# A nanobody on a DUF4258 domain: what does each substitution do?

## The two chains

What is being bound, and by what? The target is a bacterial DUF4258 domain-containing protein, and the binder is a nanobody, a single antibody domain that reaches its target mainly through three loops, CDR1, CDR2 and CDR3.

Target, DUF4258 domain-containing protein: MYMNKFIWTNHALKRLKDRKIAESFANNTLESPDERFENTDGTIKLKKKLENQTATAIIKNNDKEESVVLSFWLDPPNPGTRDFKDKQRYKEMKKSSLLRKFWLTFLNQIGL

Binder, starting design: EVQLVESGGGLVQAGGSLRLSCVASGITFDDNIMAWYRQPPGNERDWVATILDKYTLYADSVKGRFTVSRDNAKNTLYLQMNSLEPEDTATYYCWDYEGNIWGQGTLVTVSS

Modelled complex:
């Protein structure tokens, strides 16, 4: 089980913070992925099924045998994050109500 | 539900320009890694361009002619296509890596 060294971009670190994910947790997750898929743009998707969540990363290998982490997220998302709020708003839109659907659609369009 | 809707396709003469748009609904784009792909008639879907935060990557065949960009406030991804060639004829799709979803596509036809 040989693995490249994982290098985090500033963008990916910001996304971990926004998603309330500890960097050490993310690194441990990446060391033993359950699934690996190569995209045609040269990026690689890694997935790991955890007890209550699935972790996904997008990485790209460089010439130095390093895996640059471009993005990392959890599904379902952690509470208190933007991803979690987006999922809650989506669930609310599915509940039938013409007025509620109109209002929630409007809020989504303006980013609230 | 997350939806991606492409628009801006049409018929254009070789050497012309078009700007494609991809609007997301149901979630906030934020700085998600996103891409444009295209499917020429009778062929497989080919990668065109990827955007991560403010960094962009392009397939060799479009480098210097196409520009990917986004406006997170409008949940919109753009593809500016200049110096169009007949070989650029295809249905163009946007792709959200984190949402694992495709748009419906918009047809671009470049006549000689």
């Amino acid at each position: 089980m040989y693995m490249n060294k994982f290098i985090w971009t500033n963008h990916a670190l910001k996304r971990l913070k926004d998603r309330k994910i500890a960097e050490s947790f993310a690194n441990n997750t990446l060391e033993s992925p359950d699934e690996r898929f190569e995209n045609t743009d040269g990026t690689i998707k890694l997935k790991k099924k955890l007890e209550n969540q699935t972790a996904t990363a997008i990485i790209k290998n460089n010439d130095k045998e390093e895996s640059v982490v471009l993005s990392f997220w959890l599904d379902p998302p952690n509470p208190g994050t933007r991803d979690f709020k987006d999922k809650q708003r989506y669930k609310e839109m599915k509940k039938s109500s013409l007025l509620r659907k109109f209002w929630l659609t409007f809020l989504n369009q303006i980013g609230l | 539900e997350v939806q991606l809707v492409e628009s801006g396709g049409g018929l254009v003469q070789a050497g012309g320009s078009l700007r494609l748009s991809c609007v997301a609904s149901g979630i906030t784009f934020d700085d998600n890694i996103m891409a444009w792909y295209r499917q020429p008639p009778g062929n497989e879907r080919d990668w065109v361009a990827t955007i991560l935060d403010k960094y962009t990557l392009y397939a060799d065949s479009v480098k210097g002619r196409f520009t990917v960009s986004r406006d997170n406030a409008k949940n919109t991804l753009y593809l500016q296509m200049n110096s169009l060639e007949p070989e650029d004829t295809a249905t163009y799709y946007c792709w959200d890596y984190e949402g694992n979803i495709w748009g419906q596509g918009t047809l671009v036809t470049v006549s000689s």

Residues are counted sequentially along each chain, not by an antibody numbering scheme.

How is an effect judged? Structures and outcomes alike are computed, not measured: each effect rests on how a structure prediction model scores the interface. Whether any of these designs really binds is unknown.

## The site

Where does the starting design sit? In the model, CDR1 lies along target helices, near His11, Arg15 and Asp86. CDR2 reaches His11, Leu70 and the loop residue Asp41. In CDR3, the binder's Tyr97 hydrogen-bonds to Asp41 and rests against Ile58, while its Glu98 pairs with Arg15 and Arg19, hydrogen-bonds to Ser71 and lies against Trp73. The site is therefore mixed: several positive side chains around a smaller hydrophobic patch. Each mutant below is built on the running best, which at first is the starting design.

## CDR1 and CDR2 beside His11

Would the I27V, D31S, D53E mutant be predicted to bind the target weaker than the running best, or stronger? In CDR1, Ile27 makes slight contact with the target's Asp86, and Asp31 touches His11 and hydrogen-bonds to it through its own backbone. In CDR2, Asp53 also rests against His11.

Probably neither; the two are predicted to be roughly equal, and the running best stays as it is. Ser31 now hydrogen-bonds to Arg15, and Glu53 adds a hydrogen bond to His11. Against that, Val27 has no lasting contact, Asn32 loses its hydrogen bond to Arg15, Leu52 leaves His11, and Glu98 no longer pairs with Arg15. Gains and losses may simply offset each other.

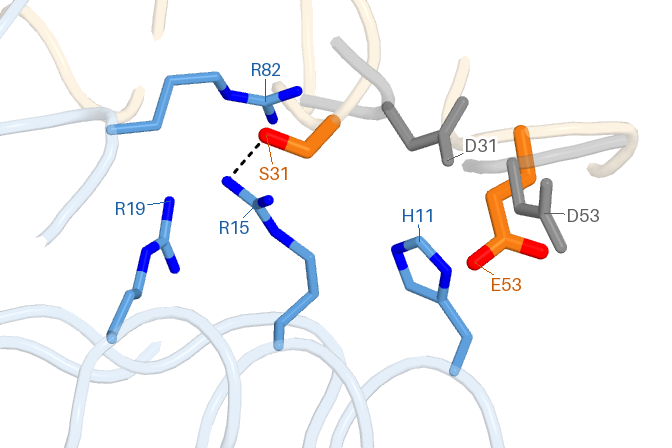
Close-up of D31S and D53E near the target's His11, Arg15, Arg19 and Arg82, with old side chains in gray, new ones in orange and target residues in blue. Each close-up shows one of several predicted models, with close polar atoms joined by dashes; only those that persist from model to model count as bonds in the text.

## CDR3 beside the lysines

Claim: the N100E mutant and the running best are predicted to bind the target about equally. True or false? Asn100 sits in CDR3, where it has only a glancing contact with the target's Lys45.

False; the mutant is predicted to bind better, and it becomes the running best. Glu100 forms salt bridges with both Lys45 and Lys47, while the binder's Ile33 gives up its contact with Ile58. The likely reason is charge: an acid suits a spot beside two lysines better than a neutral side chain does.

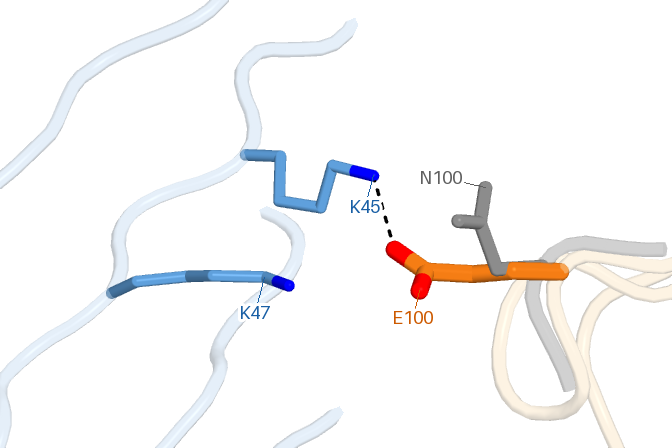
Close-up of N100E, with the target's Lys45 and Lys47.

Is E100R predicted to be an upgrade? The substitution falls at the same CDR3 position, replacing the glutamate that now pairs with Lys45 and Lys47.

No, a predicted downgrade, so Glu100 stays. The model does not place Arg100 with confidence, and its new contacts cannot be read. Still, a positive side chain facing two lysines would probably be repelled where the acid was attracted.

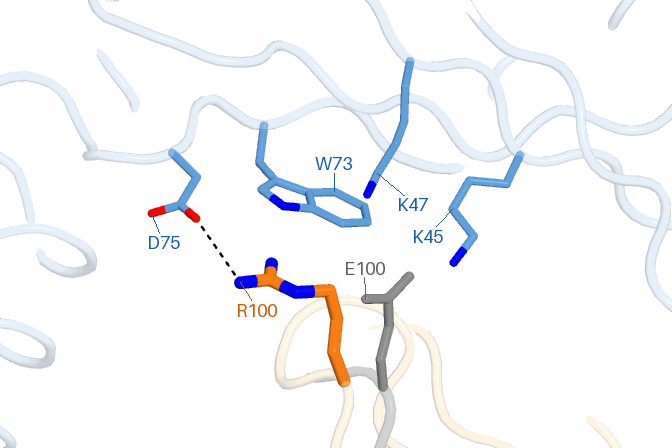
Close-up of E100R, with the target's Lys45, Lys47, Trp73 and Asp75.

## The CDR2 tip

Would you be so kind as to tell me whether the K54D mutant of this binder is predicted to bind the target more tightly or more loosely than the running best does? Lys54 sits in CDR2 and has no steady contact with the target at this stage.

Neither; it is predicted to bind about as well, and the running best does not change. Asp54 finds no steady partner either. Elsewhere, Thr28 loses its backbone hydrogen bond to Asp86, and Asp30 its salt bridge with Arg15. The small effect may reflect a side chain that touches little before or after, though the losses in CDR1 are not explained by that.

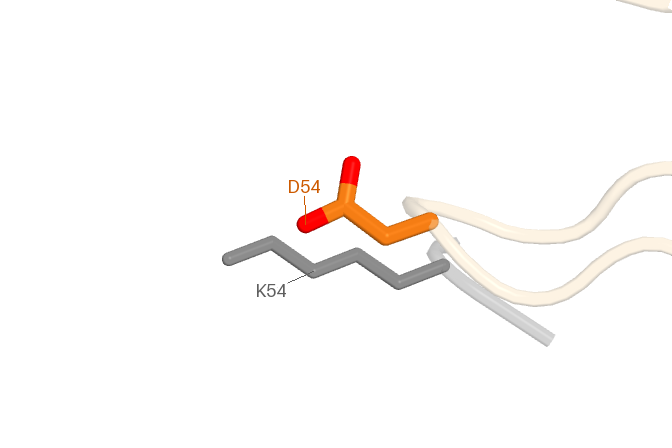
Close-up of K54D, with no target residue close enough to be drawn.

## All three loops at once

Would the D31L, Y55F, Y97W mutant be predicted to bind the target weaker than the running best, or stronger? Asp31 in CDR1 touches His11 and holds it by a backbone hydrogen bond. Tyr55 in CDR2 has no steady contact. Tyr97 in CDR3 hydrogen-bonds to Asp41 and lies against Asp41 and Ile58.

Weaker, most likely, and the running best is kept. None of the three new side chains has a reliable position, so the cause cannot be assigned. One possibility is that Trp97, though still aromatic, lacks the tyrosine hydroxyl and is bulkier.

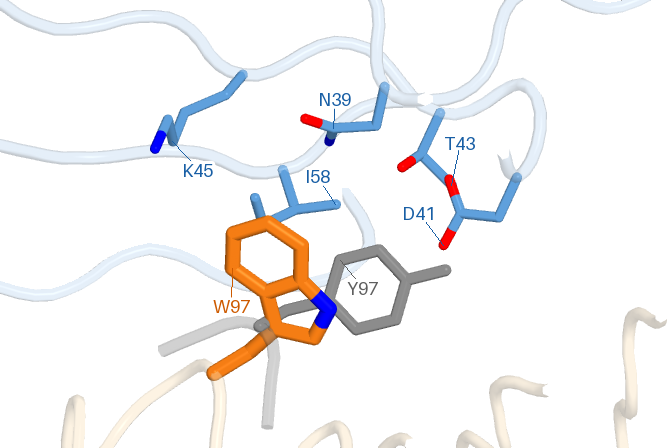
Close-up of Y97W, with the target's Asn39, Asp41, Thr43, Lys45 and Ile58.

Claim: the T28F, L57D, E98Y mutant and the running best are predicted to bind the target about equally. True or false? Thr28 in CDR1 lies against Arg82 and makes a backbone hydrogen bond to Asp86. Leu57 in CDR2 rests on Lys60. Glu98 in CDR3 pairs with Arg19, hydrogen-bonds to Ser71 and touches Trp73.

False; the mutant is predicted to bind worse, and nothing is carried forward. The new side chains are placed too uncertainly to read, and the three substitutions cannot be separated. The loss of Glu98's negative charge beside Arg19 is a plausible contributor.

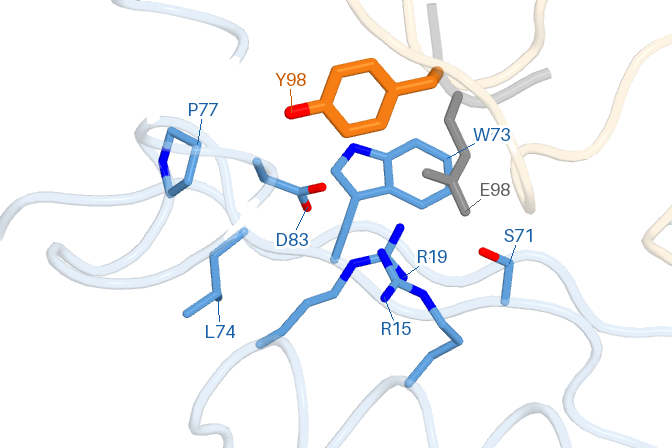
Close-up of E98Y, with the target's Arg15, Arg19, Ser71, Trp73, Leu74, Pro77 and Asp83.

Is L52F, L57A, Y97R predicted to be an upgrade? In CDR2, Leu52 rests on His11 and Leu70, and Leu57 on Lys60. In CDR3, Tyr97 has its hydrogen bond to Asp41 and its contact with Ile58.

No, a large predicted downgrade, and the running best stands. Again the model offers no trustworthy position for the new side chains. Arg97 could in principle attract Asp41, but it gives up the aromatic ring beside Ile58, which may be part of the cost.

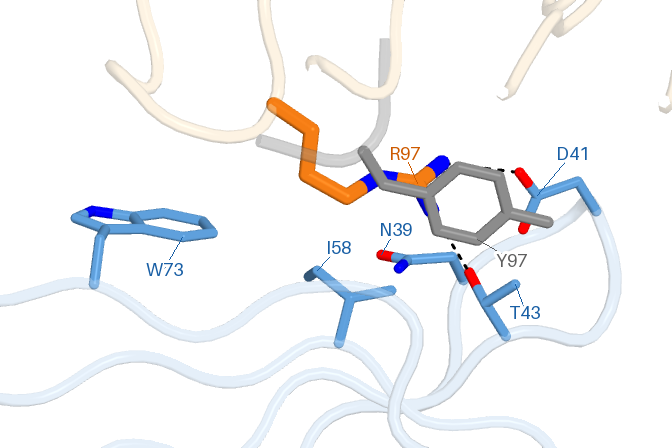
Close-up of Y97R, with the target's Asn39, Asp41, Thr43, Ile58 and Trp73.

Would you be so kind as to tell me whether the G26D, D30P, Y97R mutant of this binder is predicted to bind the target more tightly or more loosely than the running best does? Gly26 in CDR1 only grazes Asp86, Asp30 in CDR1 pairs with Arg15 and Arg82, and Tyr97 makes the CDR3 contacts already described.

More loosely, unfortunately, and by a large predicted margin; the running best is unchanged. The new contacts are too uncertain to describe. Proline at position 30 cannot replace the aspartate's charge beside two arginines, which may contribute, but Y97R is present too and the shares cannot be told apart.

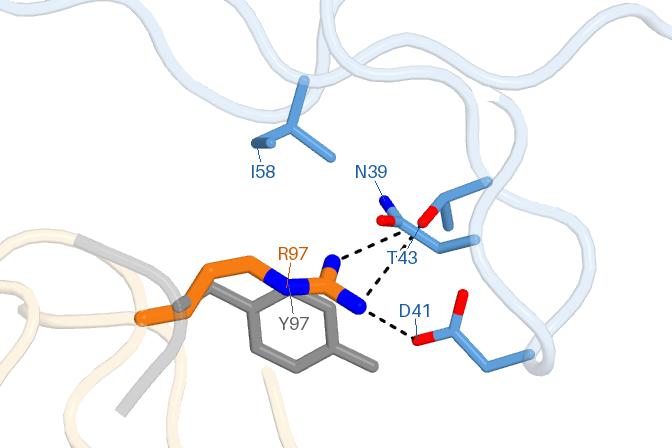
Close-up of Y97R, with the target's Asn39, Asp41, Thr43 and Ile58.

## The start of CDR1

Would the G26N mutant be predicted to bind the target weaker than the running best, or stronger? Here Gly26 changes alone, at the edge of the site, where it has little more than a brush with Asp86.

Probably neither; the prediction is roughly equal, and the glycine stays. Asn26 makes slight contact with Arg89 and Met93 instead. Thr28 loses its contacts with Arg82 and Asp86, and Tyr97 no longer rests on Asp41. Why these losses cost so little is not clear from the contacts.

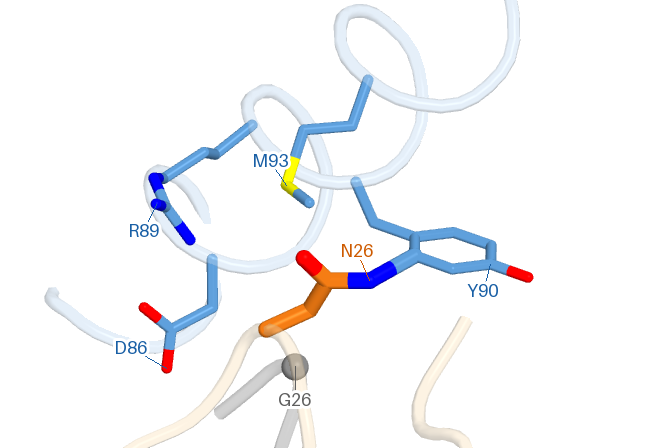
Close-up of G26N, with the target's Asp86, Arg89, Tyr90 and Met93.

Claim: the I27T mutant and the running best are predicted to bind the target about equally. True or false? Ile27, next along CDR1, rests against Asp86.

True, about equally, as far as the prediction shows, and the isoleucine is retained. Thr27 keeps the contact and adds a hydrogen bond to Asp86. The polar gain may be balanced by the loss of some hydrophobic surface.

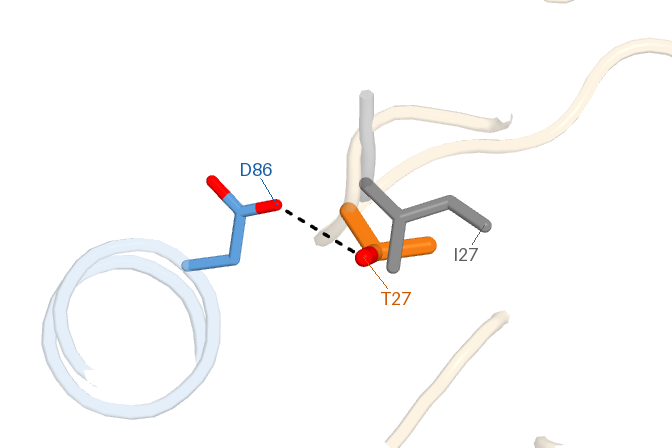
Close-up of I27T, with the target's Asp86.

## CDR1 and CDR2 together

Is T28I, L52T, L57D predicted to be an upgrade? Thr28 touches Arg82 and hydrogen-bonds through its backbone to Asp86, Leu52 rests on His11 and Leu70, and Leu57 lies on Lys60.

Yes, a predicted upgrade, and all three substitutions are carried forward. Asp57 forms a salt bridge with Lys60, Thr52 keeps only Leu70, and Ile28 is left with a faint contact to Arg82. Around them, Asn32 switches its hydrogen bond from Arg15 to His11, Asp53 hydrogen-bonds to the backbone of His11, and Lys54 now touches Thr9. Ile27 loses Asp86, and Tyr97 its packing against Asp41. The new opposite-charge pair at Lys60 is a reasonable explanation, but the three changes came together and none can claim the credit.

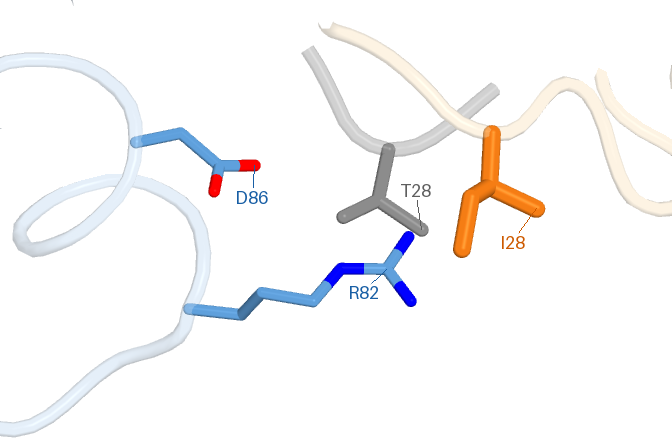
Close-up of T28I, with the target's Arg82 and Asp86.

Would you be so kind as to tell me whether the D30S, N32Y, K54D mutant of this binder is predicted to bind the target more tightly or more loosely than the running best does? Asp30 pairs with Arg82, Asn32 hydrogen-bonds to His11, and Lys54 touches Thr9.

Neither; it is predicted to bind about as well, and the running best remains. Ser30 has no steady contact and Tyr32 only skims His11, but Asp54 hydrogen-bonds to the backbone of Asn10 and His11. Asp31 leaves His11 for Lys14, with a salt bridge, and for Arg15. Thr50 loses its hydrogen bond to Asp41, and Asp53 its bond to the His11 backbone. The new contacts may compensate for the lost ones.

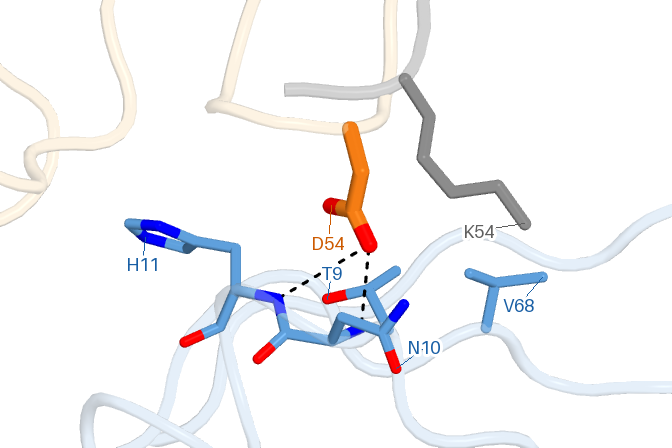
Close-up of K54D, with the target's Thr9, Asn10, His11 and Val68.

## CDR2 over His11

Would the D53S mutant be predicted to bind the target weaker than the running best, or stronger? Asp53 touches His11 and hydrogen-bonds to its backbone.

Stronger, most likely, and Ser53 joins the running best. Yet the serine keeps only the contact with His11, without the hydrogen bond. The listed contacts do not explain the predicted gain.

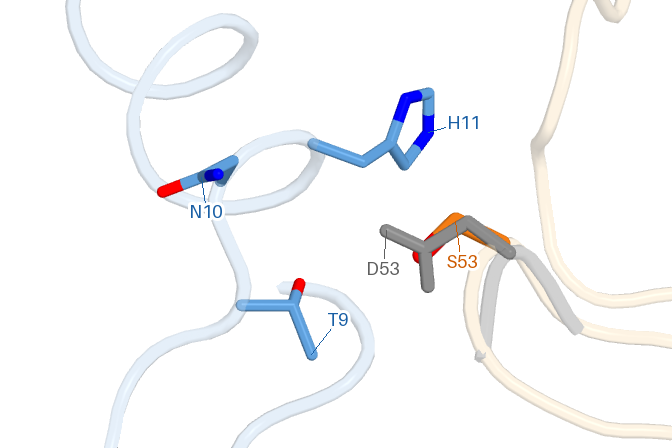
Close-up of D53S, with the target's Thr9, Asn10 and His11.

## The centre of CDR1 and its neighbours

Claim: the I33L mutant and the running best are predicted to bind the target about equally. True or false? Ile33, late in CDR1, lightly touches Thr43, Ile58, Leu70 and Ser71.

False; the mutant is predicted to bind far worse, and Ile33 stays. Leu33 actually rests more firmly on Ile58 and Leu70. But Asp31 and Asn32 lose their contacts with His11, and Trp47 its contact with Thr40. Leucine is as hydrophobic but branches differently, so a change of shape may disturb the neighbours.

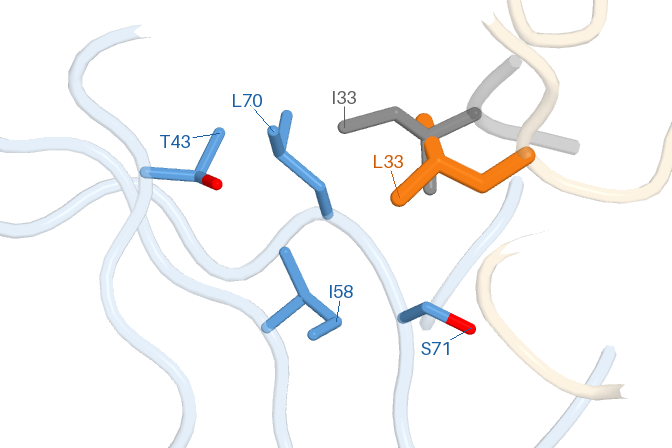
Close-up of I33L, with the target's Thr43, Ile58, Leu70 and Ser71.

Is K54D predicted to be an upgrade on this newer background? Lys54 now touches Thr9, which it did not do when this substitution was first tried alone.

No, a predicted downgrade, and the lysine is kept. Asp54 hydrogen-bonds to the backbone of Asn10 and His11, Asp31 gains a backbone hydrogen bond to His11, and Ile33 touches Leu70. Asp31 loses its packing on His11, Asn32 trades His11 for Arg15, and Trp47 leaves Thr40. On paper the exchange looks fair, so the contacts do not account for the result.

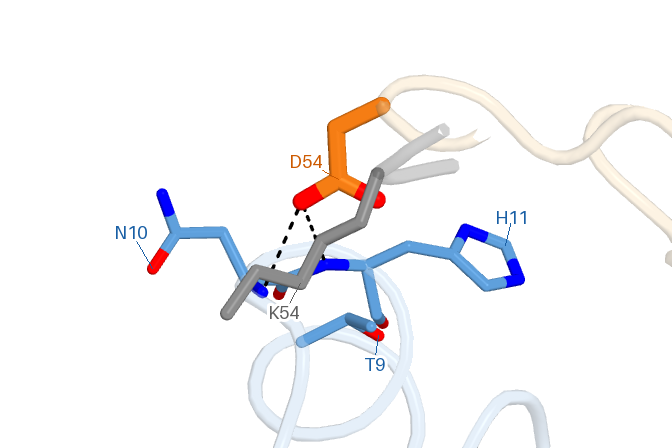
Close-up of K54D, with the old binder laid onto the new pose and the target's Thr9, Asn10 and His11.

Would you be so kind as to tell me whether the N32Y mutant of this binder is predicted to bind the target more tightly or more loosely than the running best does? Asn32 in CDR1 hydrogen-bonds to His11.

More loosely, unfortunately, and by a large predicted margin, so the asparagine stays. Tyr32 turns to Arg15, with a hydrogen bond and packing, while Tyr97 loses its contact with Ile58. The much larger side chain may disturb its surroundings, although the same substitution was tolerated in company on an earlier background.

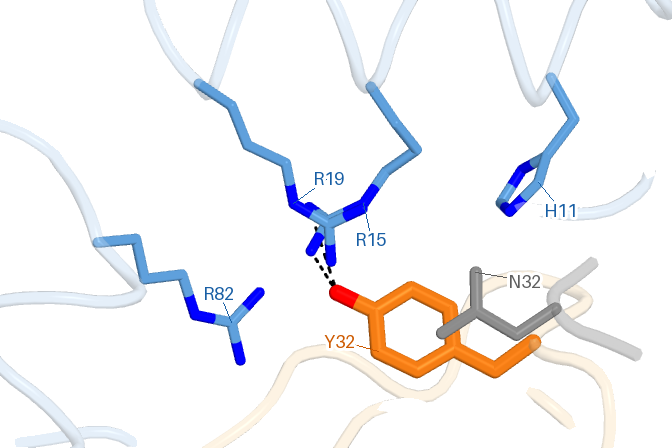
Close-up of N32Y, with the target's His11, Arg15, Arg19 and Arg82.

Would the D30S mutant be predicted to bind the target weaker than the running best, or stronger? Asp30 in CDR1 forms a salt bridge with Arg82.

Weaker, most likely, and by a wide margin; Asp30 stays. Ser30 has no steady contact with the target. Losing the negative charge beside Arg82 is the likely reason, though this change too was tolerated earlier alongside two others.

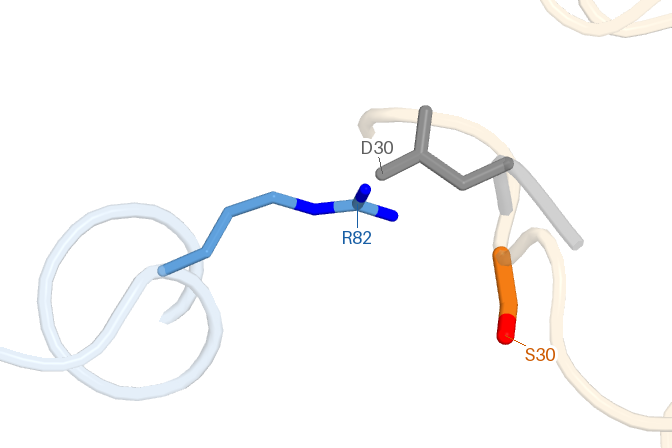
Close-up of D30S, with the old binder laid onto the new pose and the target's Arg82.

## The whole interface

Which design is the overall best? It is the running best that carries T28I, L52T, D53S, L57D and N100E. It is predicted to bind far better than the starting design, with moderate confidence in the modelled interface.

Binder, final design: EVQLVESGGGLVQAGGSLRLSCVASGIIFDDNIMAWYRQPPGNERDWVATITSKYTDYADSVKGRFTVSRDNAKNTLYLQMNSLEPEDTATYYCWDYEGEIWGQGTLVTVSS

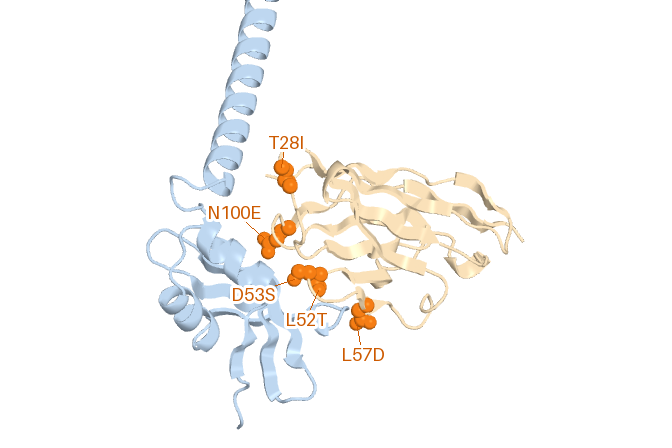
The whole final complex, with the target in pale blue, the binder in pale orange and the side chains that differ from the start as orange spheres.

## What this target wants

Which positions carry the interface, and with what chemistry? The predictions favor acids facing the target's positive residues. The clearest case is position 100, where glutamate beside Lys45 and Lys47 beats both asparagine and arginine. Asp30 beside Arg82 matters greatly in the final background. Glu98 near Arg19 and Asp57 near Lys60 fit the same pattern, but were only tested in company, and L57D appears in both a losing and a winning mutant.

What belongs at the centre? The predictions favor keeping Ile33 by the Ile58 and Leu70 patch, and a compact, polar Asn32 near His11. Tyr97 joins Asp41 to Ile58, and every mutant that replaces it is predicted to do worse, though never with that change alone. At position 53, small serine is preferred to aspartate, for reasons the contacts leave open.

Where is there freedom, and what is best avoided? Positions 26 and 27 tolerate the single changes tried. Position 54 depends on background: aspartate is neutral at first but harmful once Ser53 and the other changes are in place. The predictions argue against positive charge beside the lysines, against losing the acid at position 30, and against assuming that a substitution tolerated in one background will be tolerated in the next.